User: The target is translation initiation factor IF-3.

Target sequence: MRRPFRAAPTPTKDGPRSNRDIRGVRDVQLIDDTGANRGVVSFFEALKIAEDAGLDLVEIAPNSEPPVCKILDYGRFRFLEQKKAAEARKKQRTIEIKEIKLRPGIDKHDYDVKMKAMLGFFEEGDKVKVTLRFRGREMAHQDLGVKVLERVKADLVEQAKVESDWQLEGRQMVMVLAPR

Starting binder: SVLLEMGFTEFIIQILEETIANVEEEIRQGPTGELKKLARQLREMLAMNRRRYEELREEYERQRRAQQ

Structure prediction before any mutation:
Amino acid sequence: MRRPFRAAPTPTKDGPRSNRDIRGVRDVQLIDDTGANRGVVSFFEALKIAEDAGLDLVEIAPNSEPPVCKILDYGRFRFLEQKKAAEARKKQRTIEIKEIKLRPGIDKHDYDVKMKAMLGFFEEGDKVKVTLRFRGREMAHQDLGVKVLERVKADLVEQAKVESDWQLEGRQMVMVLAPR
Amino acid sequence: SVLLEMGFTEFIIQILEETIANVEEEIRQGPTGELKKLARQLREMLAMNRRRYEELREEYERQRRAQQ
């Protein structure tokens, strides 16, 4: 194939063809690095001009006859666009709701472990469902569960907002926190 | 990725717009059949890339919605 078909999508997912990746082309309509129209020149002459300028030959209109190419700094642009796209994909993850289970009588060590886990989830943009389950005689001491959940809200005031405040649901209290 | 293709397409659109402006100035100073053909070819490629960009933007939004 001497050049791409008219129906070929341009640019491709890897961007326009450049330099020696421009295959099957004998002549190009050349626009130089200053924007000047150099007319139709051989592909090798165009490539030499780009090399002498320390720049790249880029196929900006592949479906033209001859193809139109421009001399420009493509390597830096390609690098920056690839970096931007990678960063955007990283930011587009699905928000999840993570569950953290507490006991009414949770000790300081376990509380600190659960707190660090919640902070990590908030840093990733996830919501946290805090579930505090009463077992057996613990139901008689619901005030302890309330105190724990109110402490969680107070300790996280800077990092999270209360999306749904605690409610008793059967034998458990449930609260949902979202990252600020 | 679709976002990367959008970036490359937007870049080519910018380059085509600048190149067309230069060629049209040359036409105003001394029109020739070759310059008019070049301008027509560049405008056709610009239109193609603008349509492609809109298709990519719509596809990107569909992908984003499907991931929520």

Model: All structures and substitution effects here are computed predictions, not measurements.

User: Does Leu16Met+Met45Leu+Arg52Tyr reduce the binder's affinity?

Model: Yes, predicted affinity falls. In the binder's first helix, Met16 only grazes target Ile60, which Leu16 packed against. In the second, Leu45 keeps target Ala61 but loses Pro62 and Asn63, and binder Gln41 leaves target Ser64. Tyr52 gains target Pro9, but the starting design remains the incumbent.

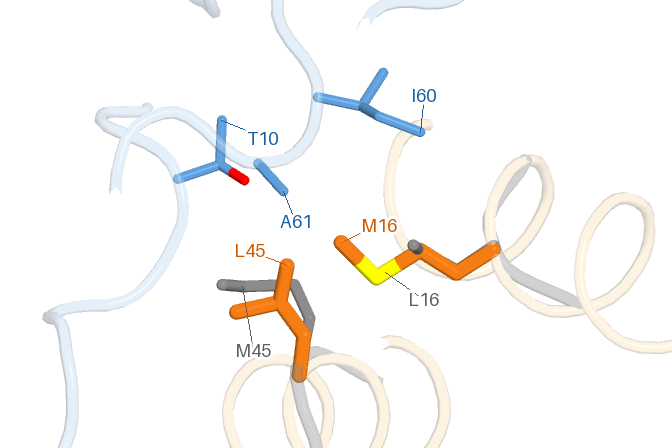
Met45Leu and Leu16Met near target Thr10, Ile60 and Ala61, with old side chains gray, new ones orange and target residues blue. Dashes in these pictures mark polar contacts in a single prediction; the text counts only contacts that most of the models share.

User: Should Phe11Leu+Ile12Glu+Ile15Ala be considered a gain-of-binding variant?

Model: No, predicted binding drops sharply. On the first helix, Leu11 loses target Leu72, Glu12 puts a charge against target Pro16, and Ala15 hardly reaches target Ile60, Lys70 and Leu72. Together they probably weaken a largely hydrophobic contact.

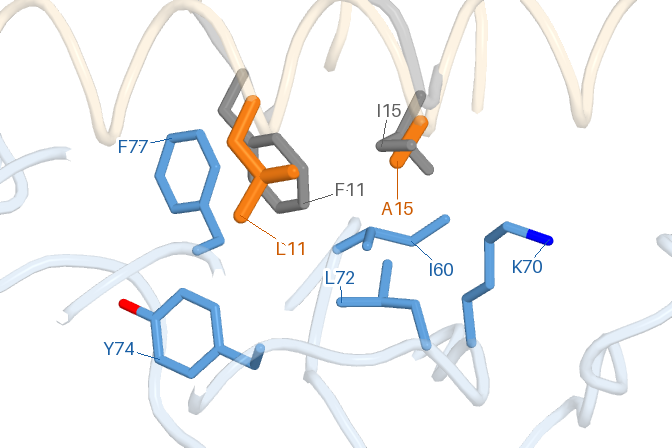
Phe11Leu and Ile15Ala with target Ile60, Lys70, Leu72, Tyr74 and Phe77.

User: Is Arg64Lys likely to hurt the interaction?

Model: No, it is predicted to stay about the same. Arg64, late in the second helix, only brushes target Gln92, and lysine makes no lasting contact.

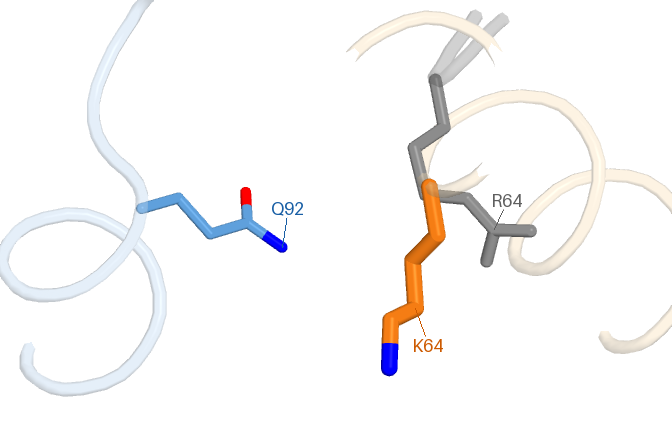
Arg64Lys beside target Gln92.

User: Does Glu26Gln reduce affinity?

Model: No, predicted affinity is essentially unchanged. This first-helix glutamate skims target Asn37, and glutamine skims both Gly35 and Asn37, so the charge seems dispensable.

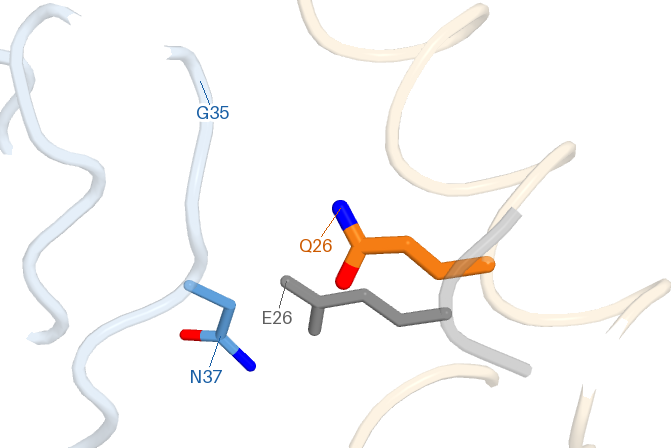
Glu26Gln near target Gly35 and Asn37.

User: Is Lys37His a gain-of-binding variant?

Model: No, it is neutral in the prediction. Histidine gives up only the faint contact between this second-helix lysine and target Glu65.

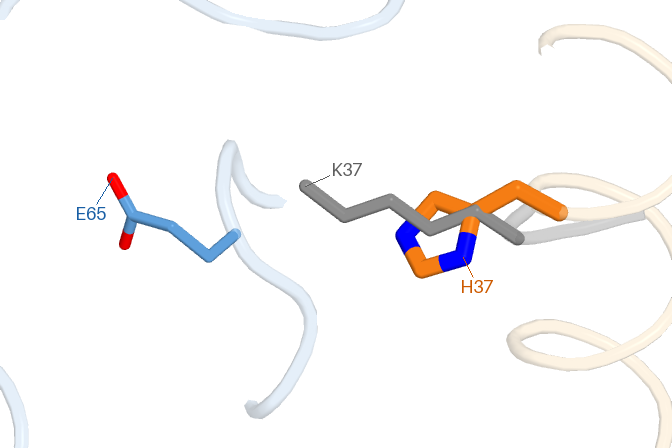
Lys37His near target Glu65.

User: Is Ile12Phe likely to hurt?

Model: Yes, it is expected to. The ring keeps target Pro16 and adds Ile60, but binder Phe8 loses target Tyr74, binder Ile15 loses Ile60, and binder Leu42 trades Val68 for Ile60. The extra bulk may disturb neighboring packing.

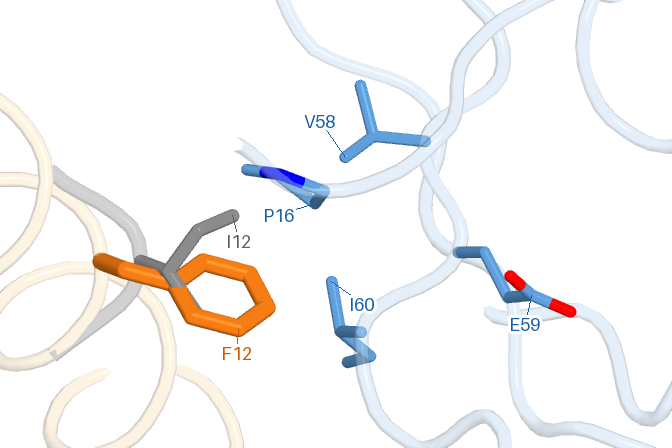
Ile12Phe with target Pro16, Val58, Glu59 and Ile60.

User: Does Val2Thr+Ile15Asp+Met45Ser reduce affinity?

Model: No, computed affinity stays about level. Binder position 2 has no stable contact either way. Asp15 loses target Ile60 but forms a salt bridge with target Lys70. Ser45 loses target Pro62 and Asn63 but hydrogen-bonds to the Ile60 backbone. New polar bonds may offset lost packing. None of these designs has displaced the incumbent.

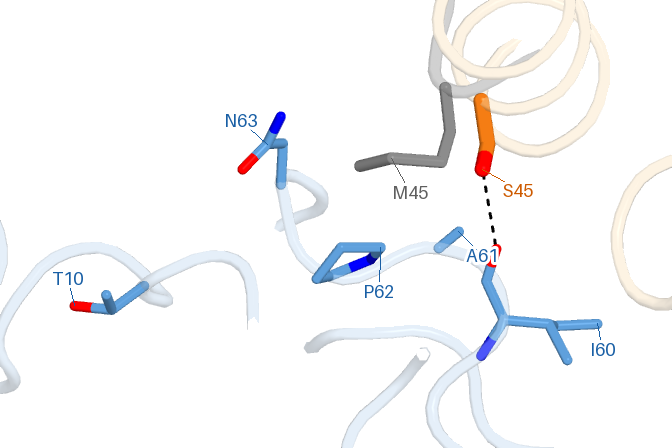
Met45Ser with target Ile60, Ala61, Pro62 and Asn63.

User: Does Ile15Val+Arg64Glu+Gln68Arg count as a gain of binding?

Model: No, predicted binding is neutral. Val15 preserves isoleucine's contacts with target Ile60, Lys70 and Leu72, and the binder's last residue stays free. Glu64 hydrogen-bonds to target Gln92 without evident benefit.

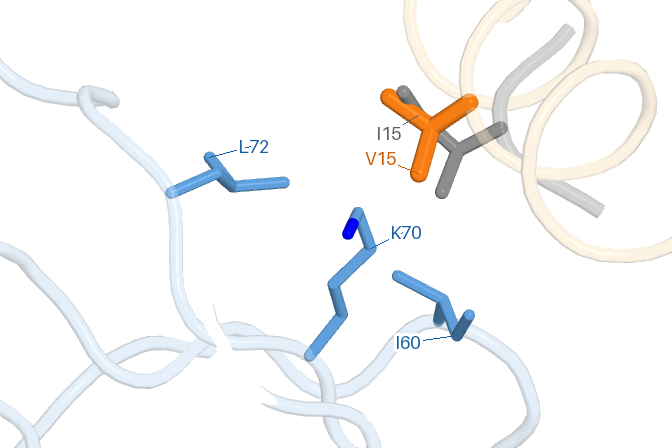
Ile15Val with target Ile60, Lys70 and Leu72.

User: Is Ile15Gln likely to hurt the interaction?

Model: No, it is predicted to help, and this design becomes the incumbent. Glutamine gives up target Ile60 but still packs against Leu72 and hydrogen-bonds to Lys70. Binder Ile12 picks up Ile60, binder Glu18 forms a salt bridge with Lys70, and binder Glu26 hydrogen-bonds to target Asn37. An amide on a short hydrocarbon stem plausibly suits a site that is part charged, part hydrophobic.

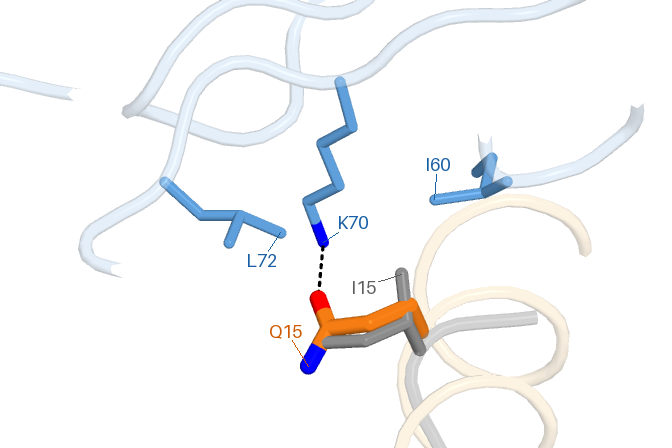
Ile15Gln with target Ile60, Lys70 and Leu72.

User: Does Glu5Tyr+Phe11Val+Gln63Tyr reduce the new incumbent's affinity?

Model: Yes, predicted affinity falls steeply. Tyr5 adds a hydrogen bond to the target Lys13 backbone, and Tyr63 grazes target Gln92. But Val11 loses target Leu72 and Tyr74, keeping only Phe77, while binder Phe8 loses Pro16 and binder Ile12 loses Ile60. Valine may be too short, though its effect isn't isolated.

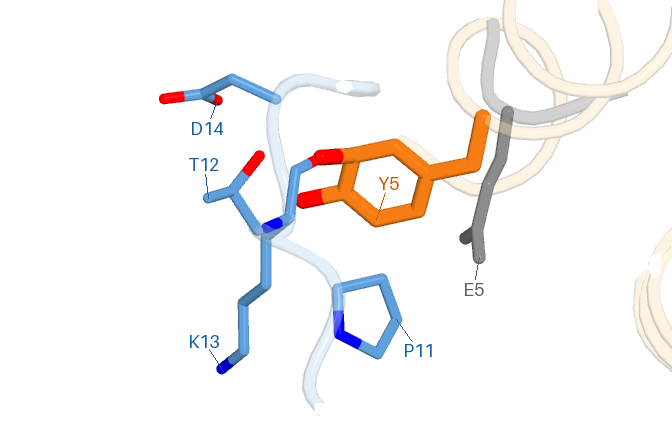
Glu5Tyr with target Pro11, Thr12, Lys13 and Asp14.

User: Should Glu26Leu be considered a gain-of-binding variant?

Model: No, it loses binding in the prediction. Leucine cannot hydrogen-bond to target Asn37, and binder Asn22 loses its bond to the target Gly35 backbone. Since glutamine was tolerated, this spot seems to prefer a polar side chain.

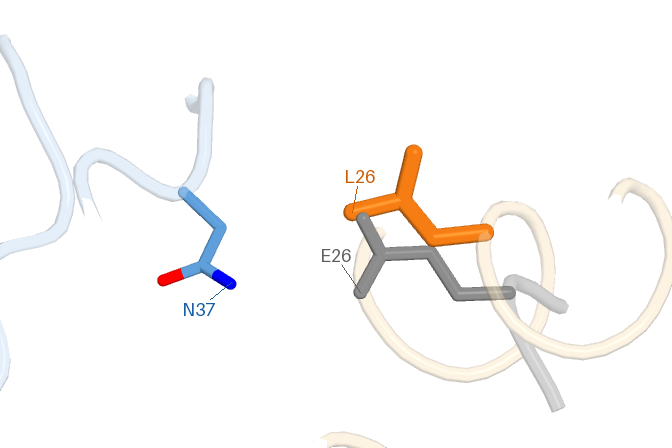
Glu26Leu beside target Asn37.

User: Is Phe11Met+Met45Ala+Arg64Met likely to hurt?

Model: No, it is expected to help, and all three are carried into the new incumbent. Met11 loses target Leu72 but keeps Tyr74 and Phe77, aromatic rings that suit methionine's flexible, sulfur-containing chain. Ala45 retains only target Ala61, and Met64 brushes target Gln92. Binder Gln41 gains a hydrogen bond to the target Glu65 backbone, perhaps because alanine lets the second helix settle. No single substitution can be credited.

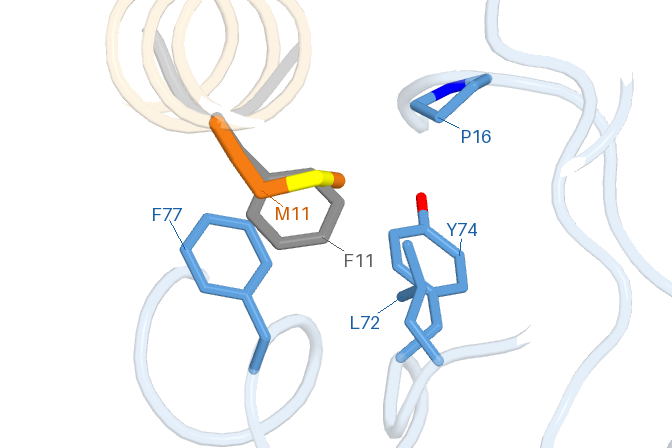
Phe11Met with target Pro16, Leu72, Tyr74 and Phe77.

User: Does Phe8Lys+Ile12Glu+Leu16Phe reduce affinity?

Model: Yes, predicted affinity drops greatly, and the binder shifts position. Phe8 lay against target Asp14, Gly15, Pro16, Tyr74, Phe77 and Arg78. Lys8 forms a salt bridge with Asp14 but abandons the rest. Glu12 leaves target Pro16 and Ile60 and approaches the like-charged Glu81, while Phe16 keeps Ile60. Charging two hydrophobic positions is the likely problem.

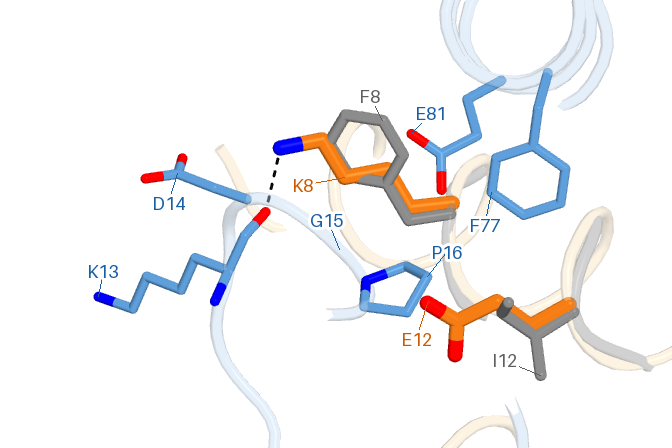
Phe8Lys and Ile12Glu with target Lys13, Asp14, Pro16, Phe77 and Glu81, the old binder laid onto the new pose.

User: Is Ala45Leu a gain-of-binding variant?

Model: No, it brings a large predicted loss. Leucine touches target Ala61 just as alanine did, but binder Gln41 loses both target Ser64 and its bond to the Glu65 backbone. The longer methionine was accommodated here, so leucine's branched shape may be at fault.

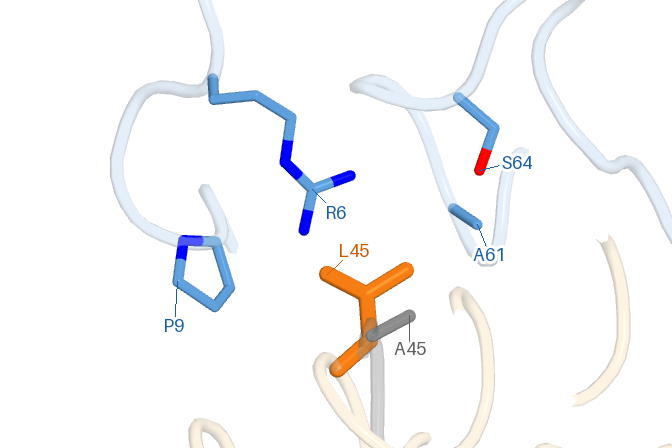
Ala45Leu with target Arg6, Pro9, Ala61 and Ser64.

User: Is Phe8Val+Ala45Glu+Met64Glu likely to hurt the interaction?

Model: No, the prediction stays about the same, so the incumbent stands. Val8 keeps only target Pro16. Glu45 extends to target Pro62 and Asn63, hydrogen-bonding to the latter's backbone and side chain, and Glu64 bonds to target Gln92. These gains may mask a cost from losing the ring.

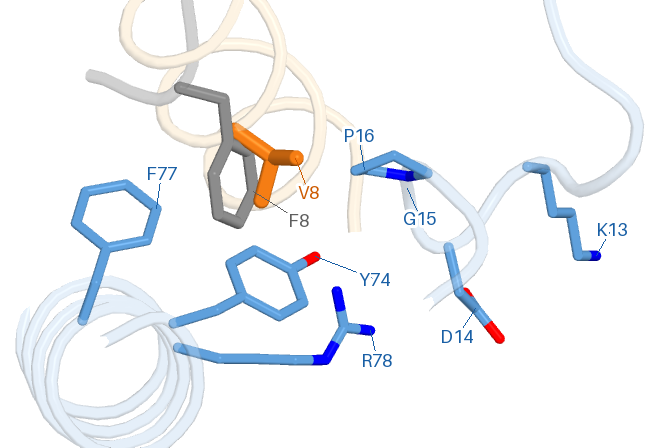
Phe8Val with target Asp14, Gly15, Pro16, Tyr74, Phe77 and Arg78.

User: Does Asn22Gly reduce affinity?

Model: No, predicted affinity hardly moves, and the incumbent stays. The first helix loses its hydrogen bond to the target Gly35 backbone, while binder Glu26 packs against target Asn37. That bond appears expendable.

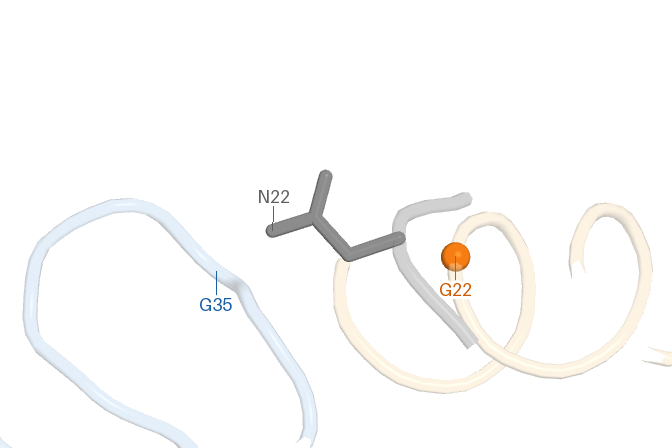
Asn22Gly near target Gly35.

User: Which design is best overall?

Model: The one carrying Phe11Met+Ile15Gln+Met45Ala+Arg64Met, predicted to bind far better than the start, with a confidently modelled interface.

Final binder: SVLLEMGFTEMIIQQLEETIANVEEEIRQGPTGELKKLARQLREALAMNRRRYEELREEYERQMRAQQ

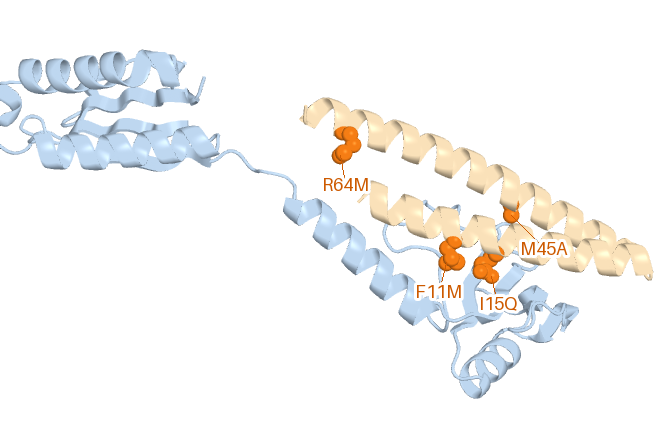
The final complex, target pale blue and binder pale orange, with side chains that differ from the start as orange spheres.

User: What does this target want from a binder?

Model: The predictions favor a largely hydrophobic face on the first helix. Binder Leu4 rests on the target helix at Glu81, Gln82 and Ala85, Phe8 sits between that helix and the Asp14 to Pro16 loop, Met11 meets Tyr74 and Phe77, and Ile12 and Leu16 cover Ile60. Beside these, they favor polar partners for target Lys70, namely Gln15 and Glu18, and a polar residue at binder position 26.

On the second helix, they favor alanine at 45 against target Ala61, with Gln41 reaching target Ser64 and Glu65 and Leu42 on target Val68. Serine and glutamate at 45 were tolerated in combinations, and binder positions 22, 37 and 64 seem permissive.

They argue against leucine at binder positions 26 and 45, and phenylalanine at 12. Lysine at 8, valine or leucine at 11, and glutamate at 12 also look risky, though each was tried only alongside other substitutions.